The surface this nanobody covered, on a bacterial DUF3145 domain-containing protein, was a patch where helix, loop and strand residues met. Structures and outcomes here were all computed, so read every binding effect as a prediction rather than a measurement.

Target sequence: MRTQLSGVLWIHSMPGPLQPHITWALARLSMPDGTKPGRDIWRATDQDATLCAEVPFTASADTIATLVDNLARWPRLYFELAQDPAVDDDGYAIDGMRYCHTPQLGTFAGQTDAAGNIVVNEDALRSIMARGGDIAGALDAAIGGPWDRVLEPMRMMTAGYAPEDCFTTSTPAGPDSASGNSTAGNADLGGVEAANVLQLYPRRAAM

Starting nanobody: QVQLQESGGGLVQPGGSLRLSCAASGTDLVLYSMGWYRQAPGKERELVASIYPNGGTEYAESVEGRFTISRDNVKNTLYLQMNSLKPEDTAMYYCRDFASDSWGQGTQVTVSS

Numbering runs sequentially along each chain, without an antibody scheme. Every edit was in the nanobody, and each mutant was compared with the baseline, the best design up to that point.

## Mutant 1: V30E + Y52I

Val30 in CDR1 rested against the target's Pro75, while Tyr52 in CDR2 had no consistent contact. The predicted affinity conferred by V30E + Y52I exceeded that of the starting design, making this the baseline.

Glu30 kept the Pro75 contact and formed a salt bridge with target Arg76, which the binder's Leu31 now also touched. Ile52 made no consistent contact. A second carboxylate beside that arginine, joining the binder's Asp28, was a plausible reason for the gain, although neither edit was tested alone.

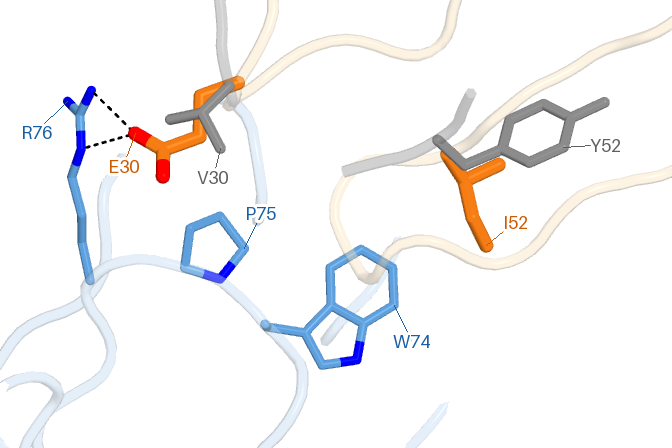
V30E + Y52I near target Trp74, Pro75 and Arg76, with old side chains gray, new ones orange and target residues blue. Dashes in these pictures mark polar contacts in a single prediction; the text counts only contacts that most of the models share.

## Mutant 2: L31F + Y32W

Leu31 lay against the target's Pro15, Pro17, Leu18 and Arg76, and its CDR1 neighbor Tyr32 against Pro17. In predicted binding, L31F + Y32W versus the baseline went heavily to the baseline. The mutant had no reliable docked position, so its contacts could not be read. Larger rings may have crowded this proline-rich surface.

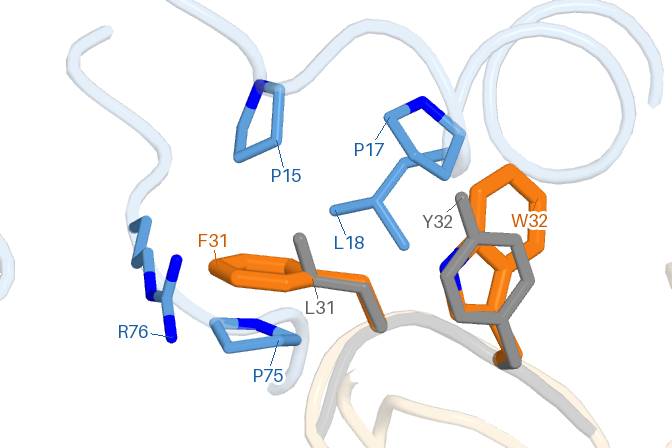
L31F + Y32W overlaid on the earlier pose, near target Pro15, Pro17 and Leu18.

## Mutant 3: N54I

Asn54 in CDR2 sat against the target's Arg73 and Trp74. The model estimated that N54I sharply diminished binding. No convincing complex emerged, and the contacts offered no explanation, since isoleucine would ordinarily be a reasonable partner for a tryptophan ring.

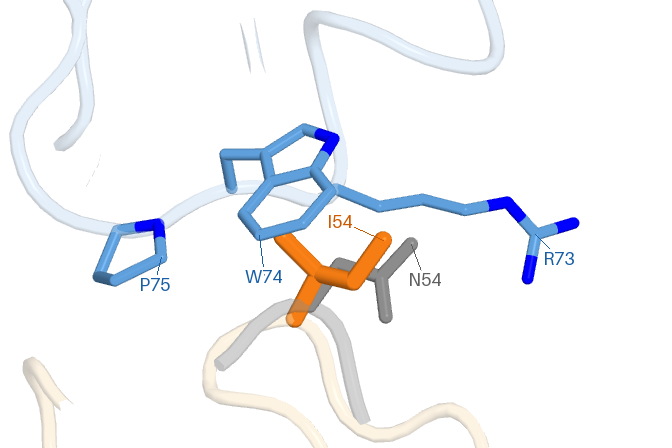
N54I overlaid on the earlier pose, near target Arg73, Trp74 and Pro75.

## Mutant 4: D28R

Asp28 in CDR1 formed a salt bridge with the target's Arg76. The D28R variant showed greatly reduced predicted binding and could not be placed with confidence. Reversing the charge probably replaced an attraction with repulsion between two arginines.

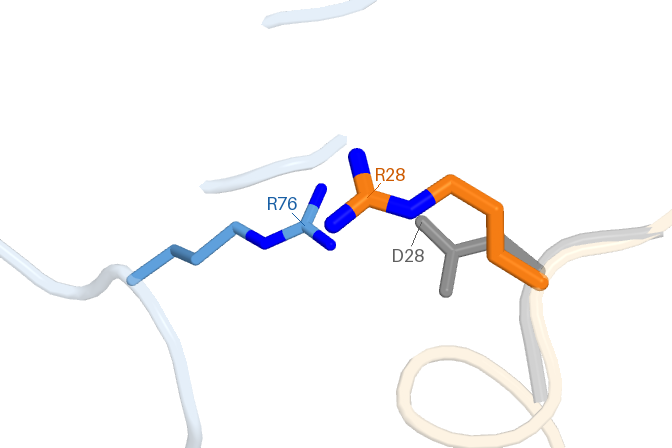
D28R overlaid on the earlier pose, near target Arg76.

## Mutant 5: L31I + N54I

Leu31 covered the target's Pro15, Pro17, Leu18 and Arg76, while Asn54 met Arg73 and Trp74. The modeled interaction with the L31I + N54I variant suffered badly, leaving its placement uncertain. N54I had already done that alone, so this said little about isoleucine at 31.

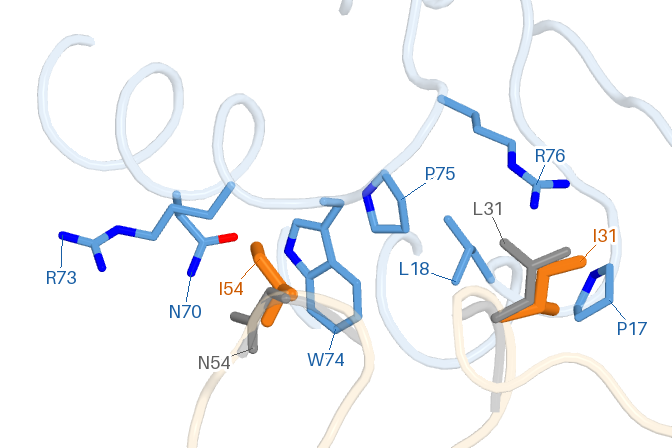
L31I + N54I overlaid on the earlier pose, near target Pro17, Leu18, Arg73 and Trp74.

## Mutant 6: Y32W + N54Y

Tyr32 touched the target's Pro17, and Asn54 its Arg73 and Trp74. Evaluating Y32W + N54Y suggested far poorer predicted binding, with no trustworthy arrangement of the chains. Both edits added bulk, and either could have obstructed the fit.

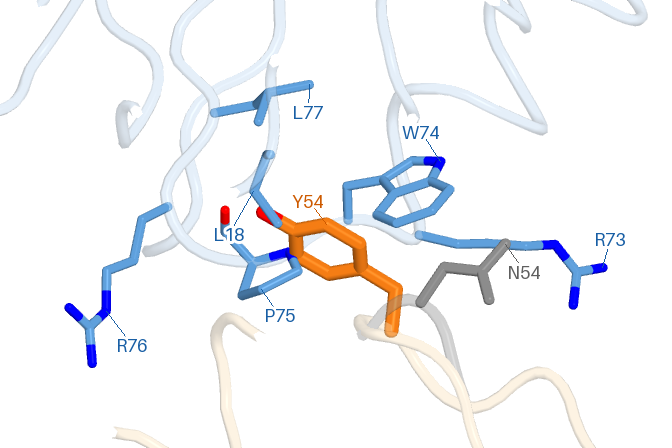
N54Y overlaid on the earlier pose, near target Arg73, Trp74 and Pro75.

## Mutant 7: L31K + I52D

Leu31 was nestled among the target's Pro15, Pro17, Leu18 and Arg76, whereas Ile52 had no regular partner. The predicted affinity conferred by L31K + I52D trailed the baseline's by a wide margin, and the binding mode was unresolved. Lysine would have brought positive charge to a largely nonpolar spot near Arg76, though the aspartate may also have mattered.

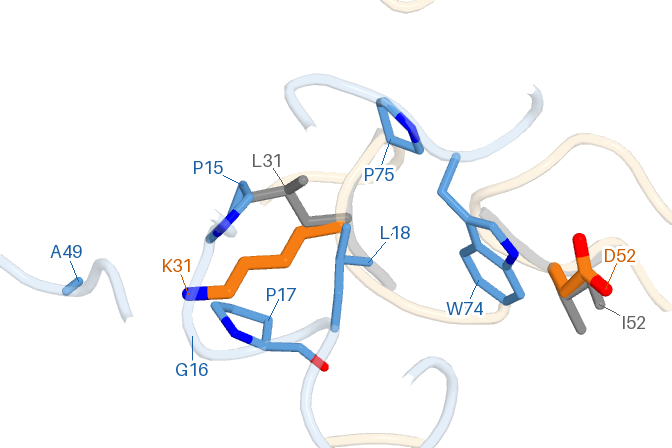
L31K + I52D overlaid on the earlier pose, near target Pro15, Pro17, Leu18 and Trp74.

## Mutant 8: E30L + S33G

Glu30 touched the target's Pro75 and paired with Arg76, while Ser33 in CDR1 only grazed the target's His21. Between E30L + S33G and the baseline, predicted binding strongly favored the baseline. The mutant found no dependable fit. Leucine could not make the salt bridge, and glycine may have loosened the loop.

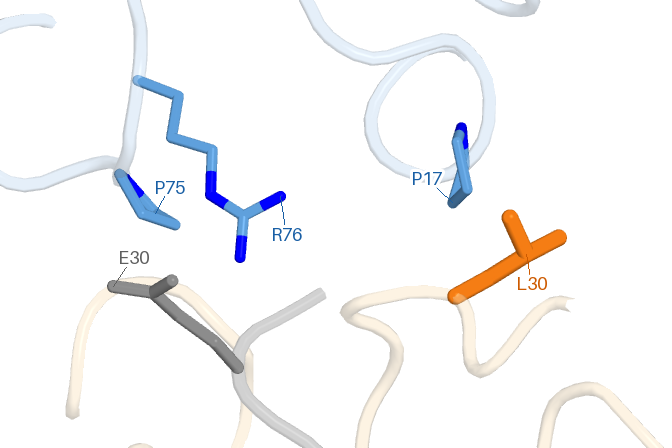
E30L overlaid on the earlier pose, near target Pro17, Pro75 and Arg76.

## Mutant 9: Y32L + P53I

Tyr32 leaned on the target's Pro17, and Pro53 in CDR2 on its Leu18, Trp74 and Pro75. By the model's estimate, Y32L + P53I cut binding severely, and no clear docking remained. Both replacements were hydrophobic, suggesting that ring shape or backbone restraint mattered at one or both sites.

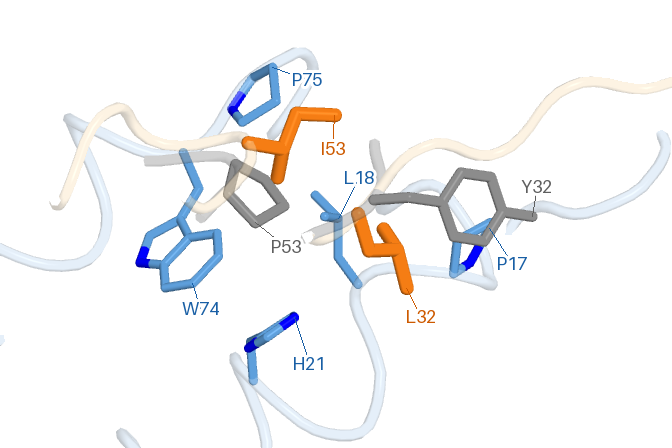
Y32L + P53I overlaid on the earlier pose, near target Pro17, Leu18 and Trp74.

## Mutant 10: Y32R

Tyr32 had the target's Pro17 as its partner. The Y32R variant showed much weaker predicted binding, without a credible bound position. Aromatic faces stack well on proline rings, and a flexible, charged arginine was probably a poor substitute.

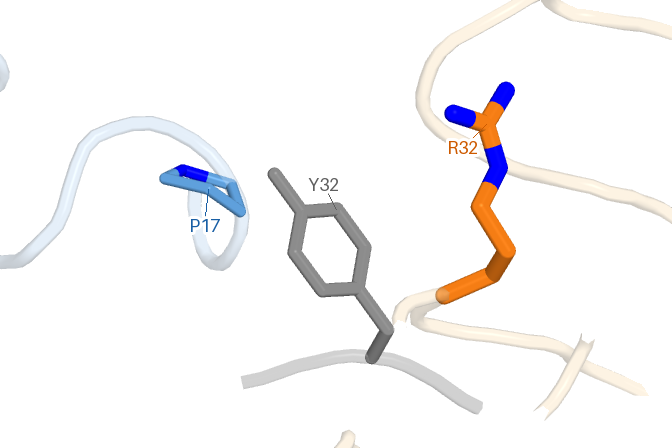
Y32R near target Pro17.

## Mutant 11: E30Q + S33L

Glu30 contacted the target's Pro75 and bridged to Arg76, and Ser33 brushed His21. The predicted interaction with the E30Q + S33L variant deteriorated greatly, and its geometry was uncertain. Glutamine kept glutamate's shape without its charge, hinting again at the salt bridge, but leucine might equally have been awkward beside His21.

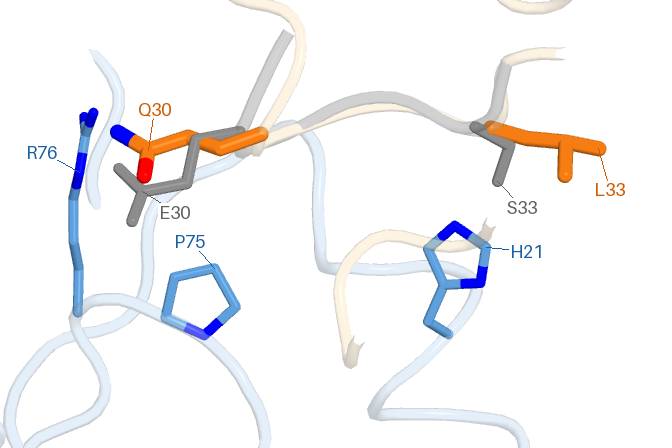
E30Q + S33L overlaid on the earlier pose, near target His21, Pro75 and Arg76.

## Mutant 12: L31F + P53L

Leu31 and Pro53 shared the target's Leu18, with Leu31 also reaching Pro15, Pro17 and Arg76, and Pro53 reaching Trp74 and Pro75. Modeling L31F + P53L suggested far poorer binding and gave no reliable complex. Two larger side chains may have overfilled this central region.

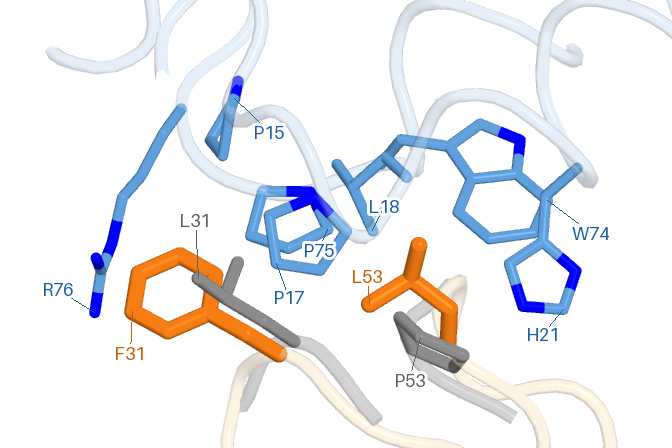
L31F + P53L overlaid on the earlier pose, near target Pro17, Leu18, Trp74 and Pro75.

## Mutant 13: D28N + L31V

Asp28 paired with the target's Arg76, which Leu31 touched along with Pro15, Pro17 and Leu18. The expected affinity conferred by D28N + L31V fell far short of the baseline's, with no firm placement. Asparagine removed a charge and valine shortened a packing side chain, so either could have been responsible.

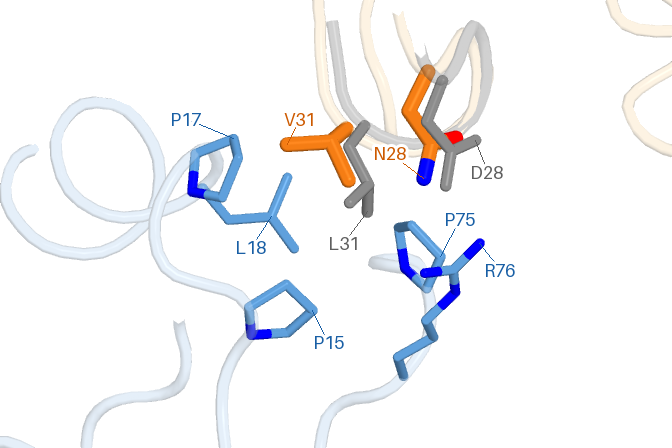
D28N + L31V overlaid on the earlier pose, near target Pro15, Pro17 and Arg76.

## Mutant 14: S33D + N54I

Ser33 made only glancing contact with the target's His21, and Asn54 lay against Arg73 and Trp74. In predicted binding, S33D + N54I versus the baseline went to the mutant, which became the new baseline.

Asp33 packed against His21 and hydrogen-bonded to it, while Ile54 kept both of asparagine's partners. The binder's Ile52 now reached His21 too, and Leu31 lost touch with target Leu18. Since N54I alone had fared so poorly on the same background, adding S33D made the difference, probably because a carboxylate is a good hydrogen-bond acceptor for histidine. Whether Ile54 helped or was merely tolerated remained unknown.

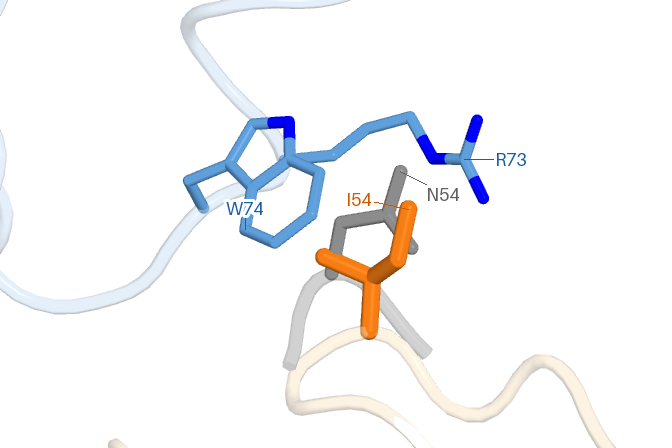
N54I near target Arg73 and Trp74.

## Mutant 15: L31K + P53L

Leu31 now touched the target's Pro15, Pro17, Pro75 and Arg76, and Pro53 still met Leu18, Trp74 and Pro75. The model estimated that L31K + P53L greatly diminished binding, and it could not settle on a docking. Charge among the target's prolines, loss of the binder's rigid proline, or both could have accounted for this.

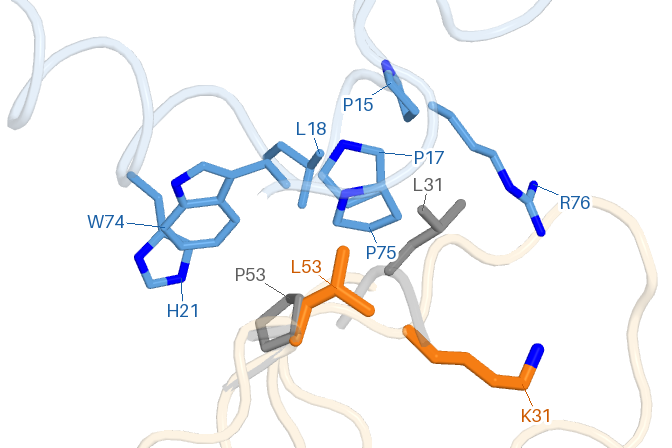
L31K + P53L overlaid on the earlier pose, near target Pro15, Pro17, Trp74 and Pro75.

## Mutant 16: D28S + L31I

Asp28 held its salt bridge to the target's Arg76, and Leu31 sat among Pro15, Pro17, Pro75 and Arg76. The D28S + L31I variant showed steeply reduced predicted binding and no convincing orientation. Serine gave up the ion pair, while isoleucine's branching near the backbone may have altered the packing.

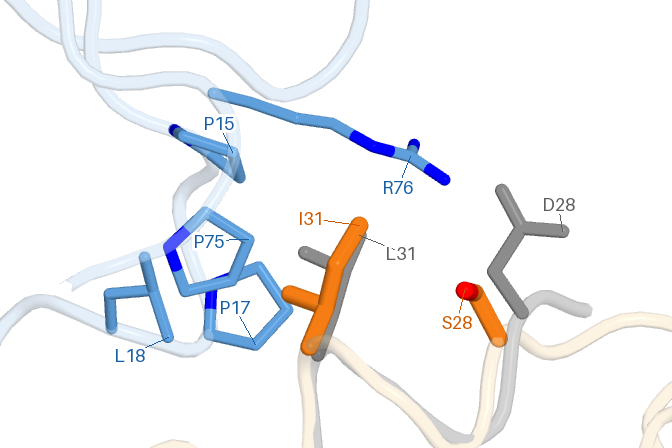
D28S + L31I overlaid on the earlier pose, near target Pro15, Pro17 and Arg76.

## Mutant 17: F98L

Phe98 in CDR3 had no persistent contact with the target. The modeled interaction with the F98L variant benefited, and the edit joined the baseline. Leu98 had no persistent contact either, so the interface did not explain the gain. An indirect effect on the nanobody's loops was possible.

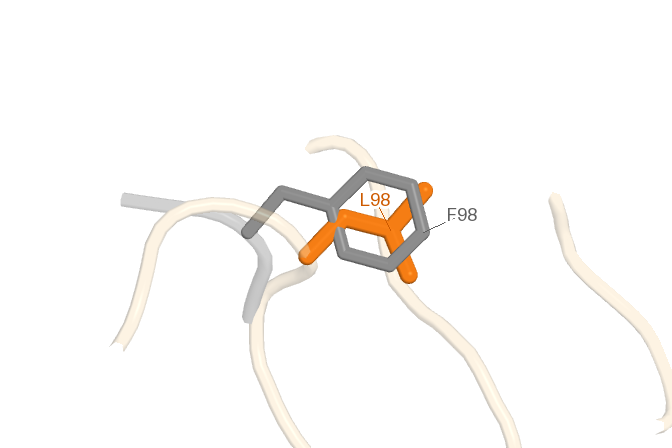
F98L, with no target residue close enough to be drawn.

## Mutant 18: P53N

Pro53 was tucked against the target's Leu18, Trp74 and Pro75. Assessing P53N suggested much poorer predicted binding, with no secure position on the target. Asparagine likely sacrificed both nonpolar packing and backbone rigidity, consistent with the results for isoleucine and leucine here.

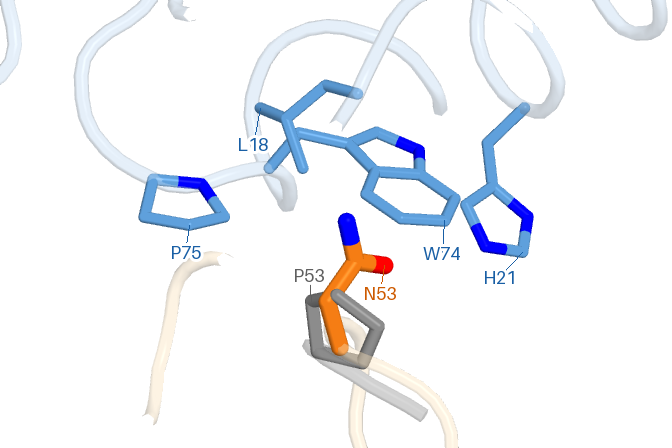
P53N overlaid on the earlier pose, near target Leu18, Trp74 and Pro75.

## The overall best and the target's preferences

The best design was mutant 17, carrying V30E + S33D + Y52I + N54I + F98L. Its predicted binding was far better than the start's, though confidence in its modeled interface was only moderate.

Final nanobody: QVQLQESGGGLVQPGGSLRLSCAASGTDLELYDMGWYRQAPGKERELVASIIPIGGTEYAESVEGRFTISRDNVKNTLYLQMNSLKPEDTAMYYCRDLASDSWGQGTQVTVSS

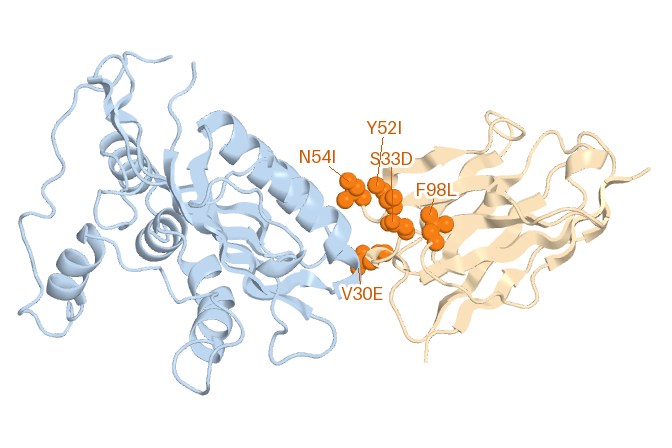
The final complex, with the target pale blue, the binder pale orange and side chains that differ from the start as orange spheres.

The predictions favored acidic side chains at binder positions 28 and 30, both pairing with target Arg76, and aspartate at 33 to hydrogen-bond with target His21. The nonpolar center called for particular shapes: Leu31 against the target's three prolines and Arg76, Tyr32 against Pro17, and Pro53 against Leu18, Trp74 and Pro75. Around it, Ile52 met target His21, and Ile54 met Arg73 and Trp74, though Ile54 was favored only alongside Asp33. Leucine was preferred to phenylalanine at 98 without an evident contact.

The predictions argued against removing or reversing the negative charges facing Arg76, and against replacing Leu31, Tyr32 or Pro53, even with other hydrophobic residues. The single edits at 28, 32 and 53 gave the firmest evidence for those cautions, since positions 30 and 31 were only ever changed together with another site.